Designing a small helical binder for a Halostella DUF7344 protein

The surface that this binder covered was largely helical, with a middle of small polar and nonpolar side chains and a rim of arginine and lysine. It belonged to a DUF7344 domain-containing protein from Halostella, and our sequence may represent just one domain of it. The partner was a minibinder of 71 residues. All the structures and outcomes we will look at came from computation, and none was measured in an experiment.

Target sequence: MMDRLQRFSGTGTVRTDGGDRSVDELSEALADPRRRIVVSALLDADSSVPVADIVDRIADEKQRDTDRDGSPPDRQRIRTSLVQVHIPKLFRANVASHDDDAGTVVPKPALDDTRALLKPADSSGGSV

Starting binder sequence: SIEEYAKRFREILKSKNPEEKIKKLFKEIEKEKDYEDIFFELLEIFSKTKFKDLKLKDEIRELFVELYDSN

Predicted complex (target, then binder):
Amino acid sequence: MMDRLQRFSGTGTVRTDGGDRSVDELSEALADPRRRIVVSALLDADSSVPVADIVDRIADEKQRDTDRDGSPPDRQRIRTSLVQVHIPKLFRANVASHDDDAGTVVPKPALDDTRALLKPADSSGGSV
Amino acid sequence: SIEEYAKRFREILKSKNPEEKIKKLFKEIEKEKDYEDIFFELLEIFSKTKFKDLKLKDEIRELFVELYDSN
Repeated sequence: MMDRLQRFSGTGTVRTDGGDRSVDELSEALADPRRRIVVSALLDADSSVPVADIVDRIADEKQRDTDRDGSPPDRQRIRTSLVQVHIPKLFRANVASHDDDAGTVVPKPALDDTRALLKPADSSGGSV
Repeated sequence: SIEEYAKRFREILKSKNPEEKIKKLFKEIEKEKDYEDIFFELLEIFSKTKFKDLKLKDEIRELFVELYDSN
């Protein structure tokens, strides 16, 4: 019998008070505007959100920030970077995960801690 | 060409020690004017590849993440 398997094969730190390390991890996870869009969508829905809806939000944001003569946002690339780069970074911070079967982004316990860190984005826009 | 990079990447994924070969490949890609097109073609190949070794999969994904973040 595994008496006290204190280590999950888990990916996060479990702490009750949040500590300085947890704030730094959340701040870094939210440094990218696309990751902030994911988090805002999850907080607004108070539930899981389809990846396609987040792709639409990011595409709309890019359309406003780019030259109007430029190419339309590449939705396939937005989706691939969400799945392979951004959601995994949020997962490591215990903020969100990807449910590939459902095609959704799922809240994780640290999501609510992000509310205080979501301020209006600065002038830097992400690109891809 | 993007097709040449895609072929090389698929061969590297079948090789015994892909991580160092991928690092070299990514250094070549960074020099290309169409690096973004090449990057996403390779990332798409990666996303559709089945890995038995999940630790290796994670190591390769981190290489993509590092390249993504640096550009």

At the outset, the binder met the target with its third and fourth helices. On helix 3, Glu36 and Asp37 formed salt bridges with the target's Arg77, and Phe40 lay against that same arginine. Leu43 rested on target Thr80 and Gln84, Glu44 hydrogen-bonded to Thr80, and Phe46 leaned on Gln84.

On helix 4, Arg61 lay over the target's Pro88 and Val65 over its Val85, while Glu62 and Asp69 paired with target Arg92 and Lys89, respectively. Binder Tyr68 hydrogen-bonded to target Arg34 and His86 and nestled against Ser81, Val85 and His86. Each trial was made on the best design so far, which we will call the baseline, and compared with it. Every swap was in the binder.

Trial 1. The swaps Asp37Glu and Phe40Glu, both on helix 3, were together predicted to weaken binding. The longer Glu37 only grazed the target's Arg77, where aspartate had made a salt bridge. Glu40 still lay against that arginine, but without the broad face of a ring. The binder shifted, and its Leu43 gained contact with target Ser81 and Val85, while the Glu36 salt bridge, the Phe46 packing and the hydrogen bond from Tyr68 to target Arg34 were lost. Placing more acid near an arginine was apparently no substitute for fit, though neither swap could be blamed separately. The starting design remained the baseline.

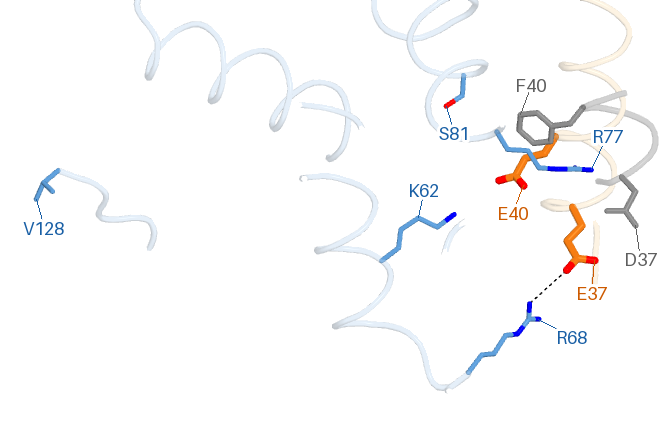
Phe40Glu and Asp37Glu with target residues including Arg77 and Ser81, showing old side chains in gray, new ones in orange and the target's residues in blue. Here and below, any dashes link polar atoms that lie close in one sampled model; the text counts only contacts that most of the models share.

Trial 2. Pro18Ala, on helix 2, underperformed in silico. Neither proline nor alanine had a lasting contact with the target. Elsewhere, binder Val65 gained contact with target Lys89, and binder Glu36 lost its salt bridge to Arg77. Proline restricts the backbone, so removing it may have altered how the helices sat, but the contacts offered no direct explanation. The proline stayed.

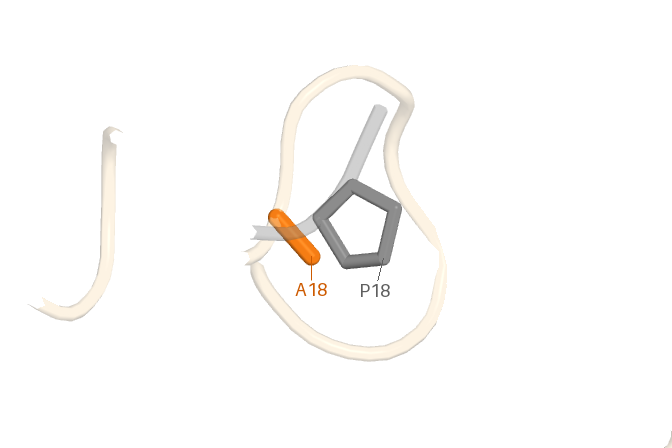
Pro18Ala, with no target residue near enough to be drawn.

Trial 3. For Ser47Thr, on helix 3, the predicted effect was positive. Serine had only brushed the target's Gln84, whereas threonine made a hydrogen bond to it. Both carry a hydroxyl, but threonine adds a methyl group that limits how the side chain can turn, and this plausibly held the hydroxyl toward the glutamine's amide. The design with Thr47 became the baseline.

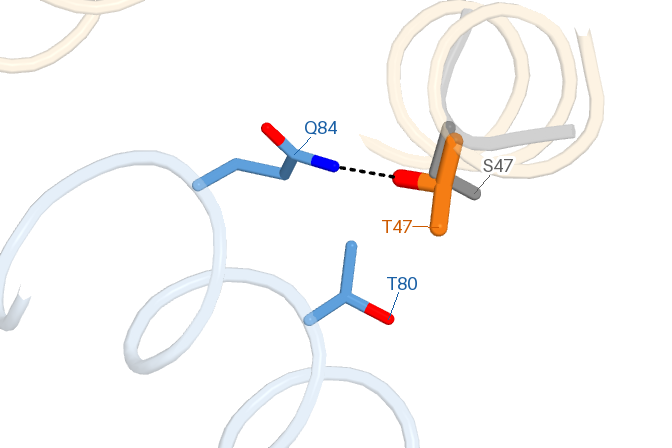
Ser47Thr beside target Thr80 and Gln84.

Trial 4. Pro18Ala, this time with Tyr68Glu on helix 4, was predicted to destabilize the complex greatly. Residue 18 again stayed clear of the target. Glu68 made a salt bridge to target Arg34 and kept contact with Val85 and His86, but it no longer covered Ser81 and it brought a negative charge close to the target's Asp32. Binder Asp69 gained a salt bridge to target Arg35, while Glu36 and Glu44 lost their polar links. Since Pro18Ala alone had cost less on the earlier baseline, the glutamate probably added to the damage, perhaps through charge repulsion and the missing ring. Both swaps were dropped.

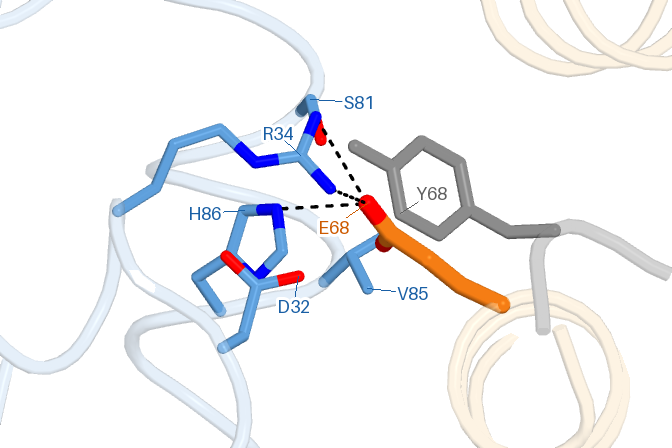
Tyr68Glu among target Asp32, Arg34, Ser81, Val85 and His86.

Trial 5. Arg61Asn, on helix 4, was predicted to weaken binding sharply. In the baseline, the arginine hydrogen-bonded to target Gln84 and laid its long side chain across Gln84 and Pro88. Asparagine managed a hydrogen bond to the Gln84 backbone but supplied none of that packing. The neighbors changed too: binder Phe46 left Gln84, Thr47 touched it without a hydrogen bond, and Glu44 lost its bond to target Thr80. Arginine's reach seemed to support this whole part of the interface, and it was retained.

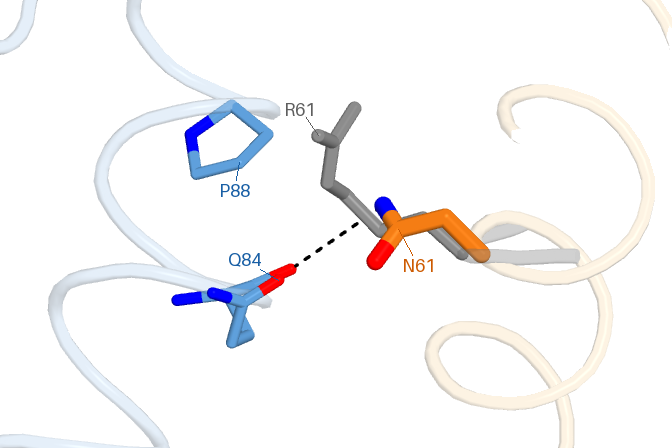
Arg61Asn next to target Gln84 and Pro88.

Trial 6. With Asp69Leu, on helix 4, the predicted effect was strongly negative. The aspartate had formed a salt bridge with the target's Lys89, and the variant could not be placed on the target with confidence, so there were no new contacts to interpret. Leucine is similar in shape but cannot balance a lysine's charge, which suggested that this ion pair was an important anchor. The baseline was unchanged.

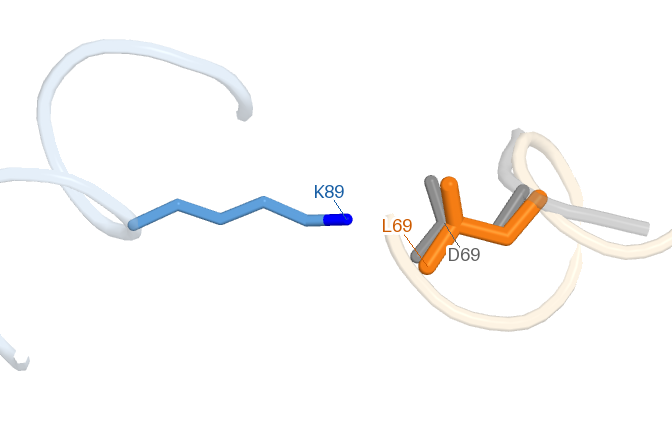
Asp69Leu near target Lys89, with the variant laid onto the earlier design's pose.

Trial 7. The combination of Thr47Asn and Arg61Tyr underperformed in silico by a wide margin. Asn47 still hydrogen-bonded to target Gln84. Tyr61 lay against that glutamine and bonded to its backbone, but, like the asparagine tried there before, it missed Pro88. Binder Asp69 picked up a salt bridge with target Arg35, while Glu36 lost Arg77 and Glu44 lost its hydrogen bonds to Gln76 and Thr80. Bonding to Gln84 was evidently not enough. A rigid ring may have been a poor replacement for a flexible arginine, although either swap could have contributed, and neither was kept.

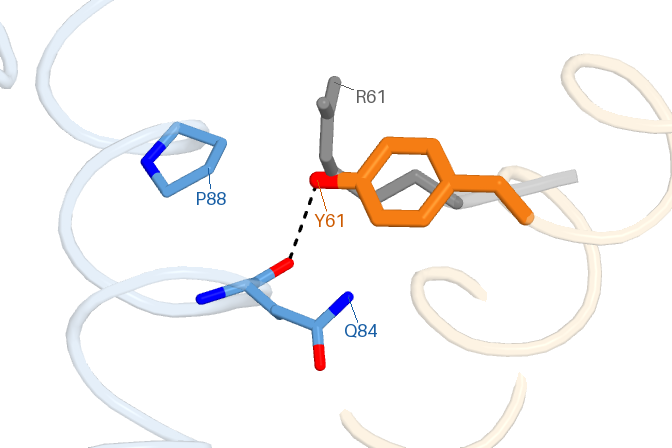
Arg61Tyr with target Gln84 and Pro88.

Trial 8. Glu62Ile and Asp69Leu, both on helix 4, were predicted to destabilize the complex severely. These swaps put hydrocarbon in place of the acids that had paired with target Arg92 and Lys89, and no reliable binding arrangement emerged. Asp69Leu had already done as much alone, so the trial told us little about Glu62 itself. Both acids remained in the baseline.

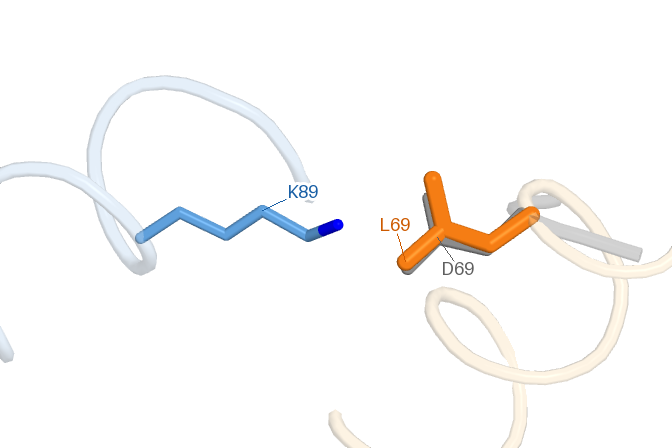
Asp69Leu overlaid on the earlier design's pose, beside target Lys89.

Trial 9. On helix 3, Glu36Phe with Leu43Ile had a large negative predicted effect. Phe36 made only glancing contact with the target's Arg77, where glutamate had formed a salt bridge. Ile43 rested on target Thr80 and Gln84, just as leucine had. The missing ion pair was the visible change, but isoleucine branches close to the backbone and suits a helix less well, so it might have shared the cost. The pair was set aside.

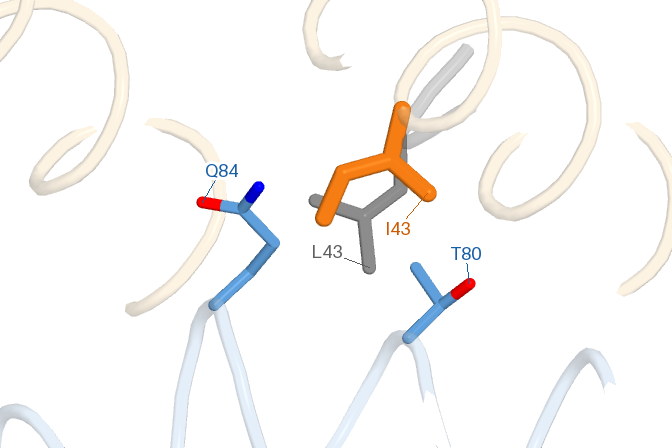
Leu43Ile against target Thr80 and Gln84.

Trial 10. Arg61Pro was predicted to weaken binding drastically. The arginine's contacts with target Gln84 and Pro88 gave way to a complex too uncertain to read. Proline lacks both arginine's length and the backbone hydrogen that a helix needs, so it probably disturbed helix 4 as well as removing side-chain contacts. Arg61 stayed.

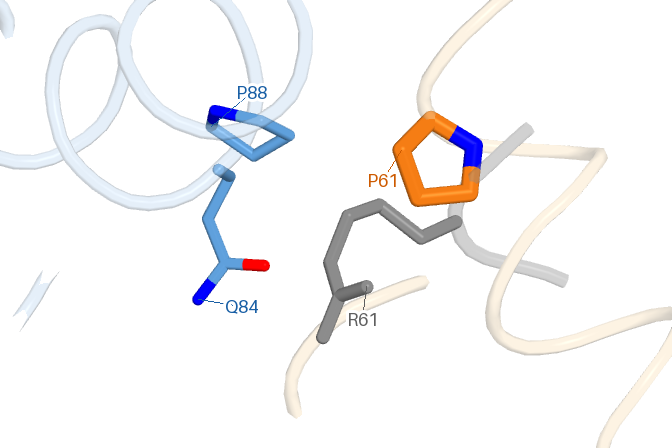
Arg61Pro near target Gln84 and Pro88.

Trial 11. Phe40Asp together with Tyr68Trp badly underperformed in silico. In the baseline, Phe40 covered target Arg77 and Ser81, and Tyr68 combined packing with hydrogen bonds to Arg34 and His86. The variant had no dependable position on the target. Aspartate removed one ring, while tryptophan enlarged the other and lacked its hydroxyl. Either change might have spoiled the fit, and neither was carried forward.

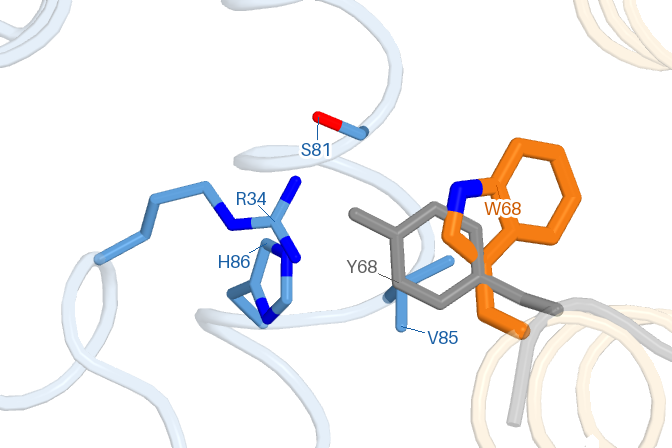
Tyr68Trp laid onto the earlier design's pose, with target Arg34, Ser81, Val85 and His86.

Trial 12. For Glu36Gln and Thr47Tyr, the predicted effect was heavily negative. Glutamine kept the shape of Glu36 but removed the charge that had paired with target Arg77. Tyrosine put a large ring where a compact threonine had bonded to target Gln84. Lost attraction and crowding were both reasonable suspects, but the model gave no trustworthy placement that could distinguish them. The baseline held.

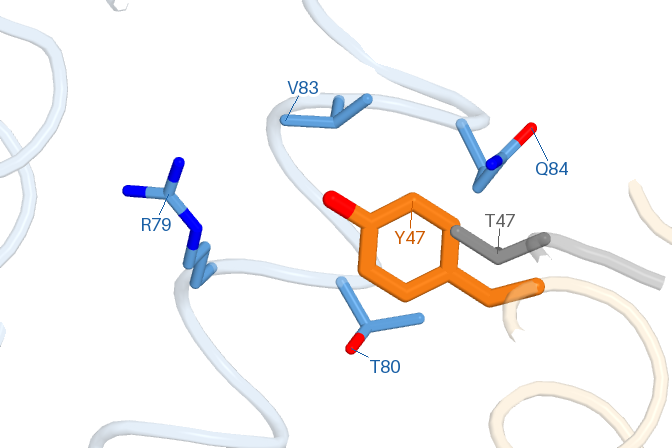
Thr47Tyr with target Arg79, Thr80, Val83 and Gln84.

Trial 13. Phe40Tyr on helix 3 and Glu59Lys on helix 4 were jointly predicted to strengthen binding. Tyr40 kept an aromatic face against the target's Arg77, though it no longer rested on Ser81. Residue 59 had no persistent target contact before or after its charge was reversed. An electron-rich ring is a natural partner for arginine, and the lysine may have acted within the binder, but no new contact accounted for the gain. Both swaps entered the baseline, with the credit undivided.

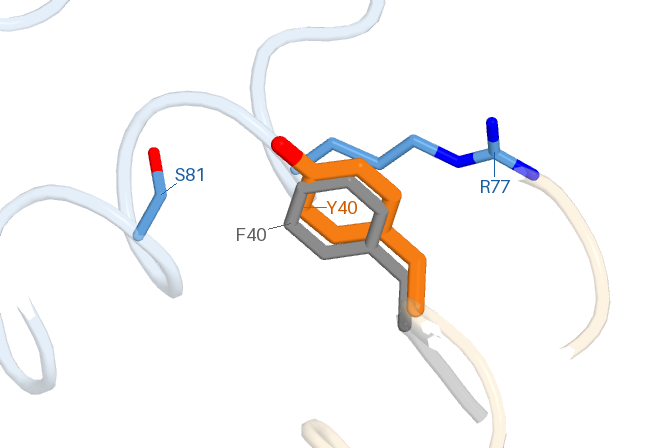
Phe40Tyr beside target Arg77 and Ser81.

Trial 14. Ala6Lys on helix 1, combined with Thr47Ser, was predicted to destabilize the complex considerably. Residue 6 did not engage the target in either form. Ser47 touched the target's Gln84 but lost the hydrogen bond that threonine had made. That agreed with the third trial, where the opposite swap had helped, although the lysine may have added to this larger effect. Ala6 and Thr47 were retained.

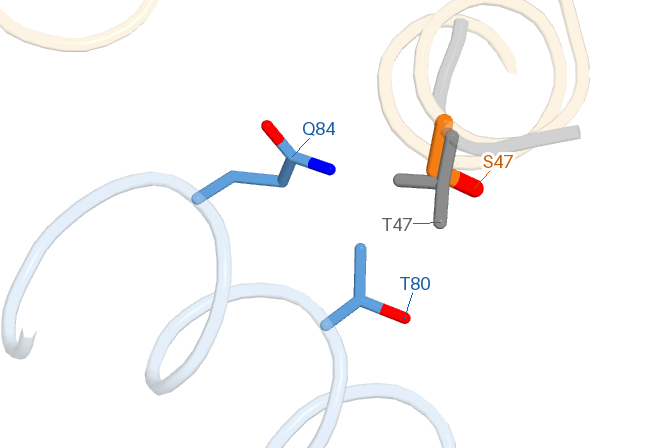
Thr47Ser near target Thr80 and Gln84.

Trial 15. Tyr35Phe on helix 3, paired with Leu67Val on helix 4, outperformed the baseline in silico. Neither position held a regular contact with the target, before or after, so the contacts did not explain the result. One swap removed a hydroxyl and the other shortened a nonpolar side chain, each right beside an interface residue. They may have adjusted how the helices presented the binder's Glu36 and Tyr68. Both were carried forward.

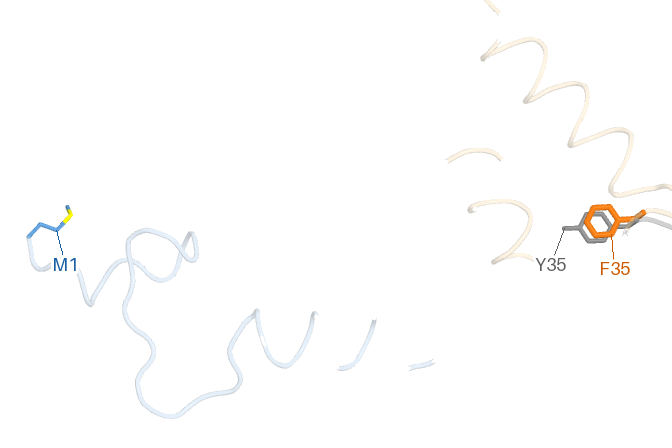
Tyr35Phe with the target's Met1.

Trial 16. Asn17Glu and Lys50Glu, both in loops, left predicted binding essentially unchanged. The old and new side chains alike made no sustained contact with the target. Extra negative charge in these loops seemed to offer nothing, even opposite a surface rimmed with basic residues, and the baseline was kept.

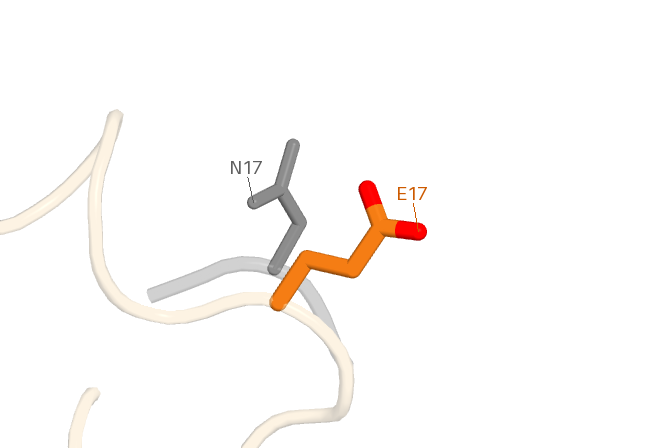
Asn17Glu, with no target residue within drawing range.

The best design overall was therefore the one from trial 15, carrying Tyr35Phe, Phe40Tyr, Ser47Thr, Glu59Lys and Leu67Val. It was predicted to bind far more strongly than the starting design, and its interface was modelled with confidence.

Final binder sequence: SIEEYAKRFREILKSKNPEEKIKKLFKEIEKEKDFEDIFYELLEIFTKTKFKDLKLKDKIRELFVEVYDSN

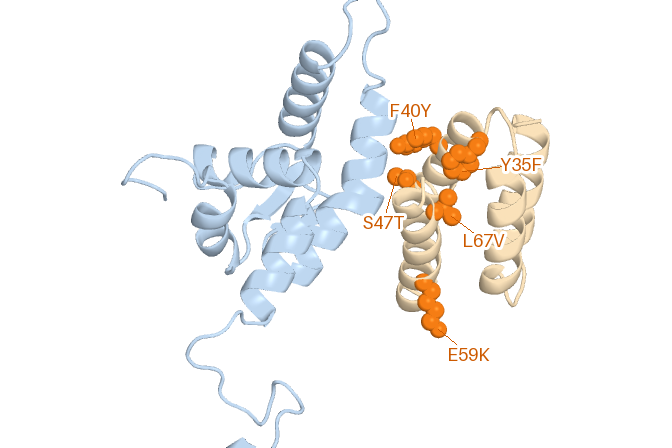
The whole final complex, with the target in pale blue, the binder in pale orange and the side chains that differ from the start as orange spheres.

So what did this target want from a binder? The predictions favored well-placed acids along its basic rim: binder Glu36 and Asp37 for target Arg77, Glu62 for Arg92, and Asp69 for Lys89, with the clearest evidence at position 69. Around target Gln84, they favored a compact hydrogen-bonding threonine at 47 and a long arginine at 61 that reached Pro88, even though it ended up near the like charge of Arg92. The best designs also had an aromatic ring at 40 against target Arg77 and a tyrosine at 68 bonding to Arg34 and His86. Binder Leu43, Phe46 and Val65 supplied nonpolar packing and Glu44 supplied hydrogen bonds, though none of these was tested alone.

The predictions argued against leucine at 69, short or helix-breaking residues at 61, and alanine in place of Pro18. More tentatively, because the swaps came in pairs, they disfavored neutralizing Glu36, putting acids at 40 or 68, and adding large rings at 47, 61 or 68. What they favored was an interface that kept its charge pairs and rings, refined by small changes in and around it.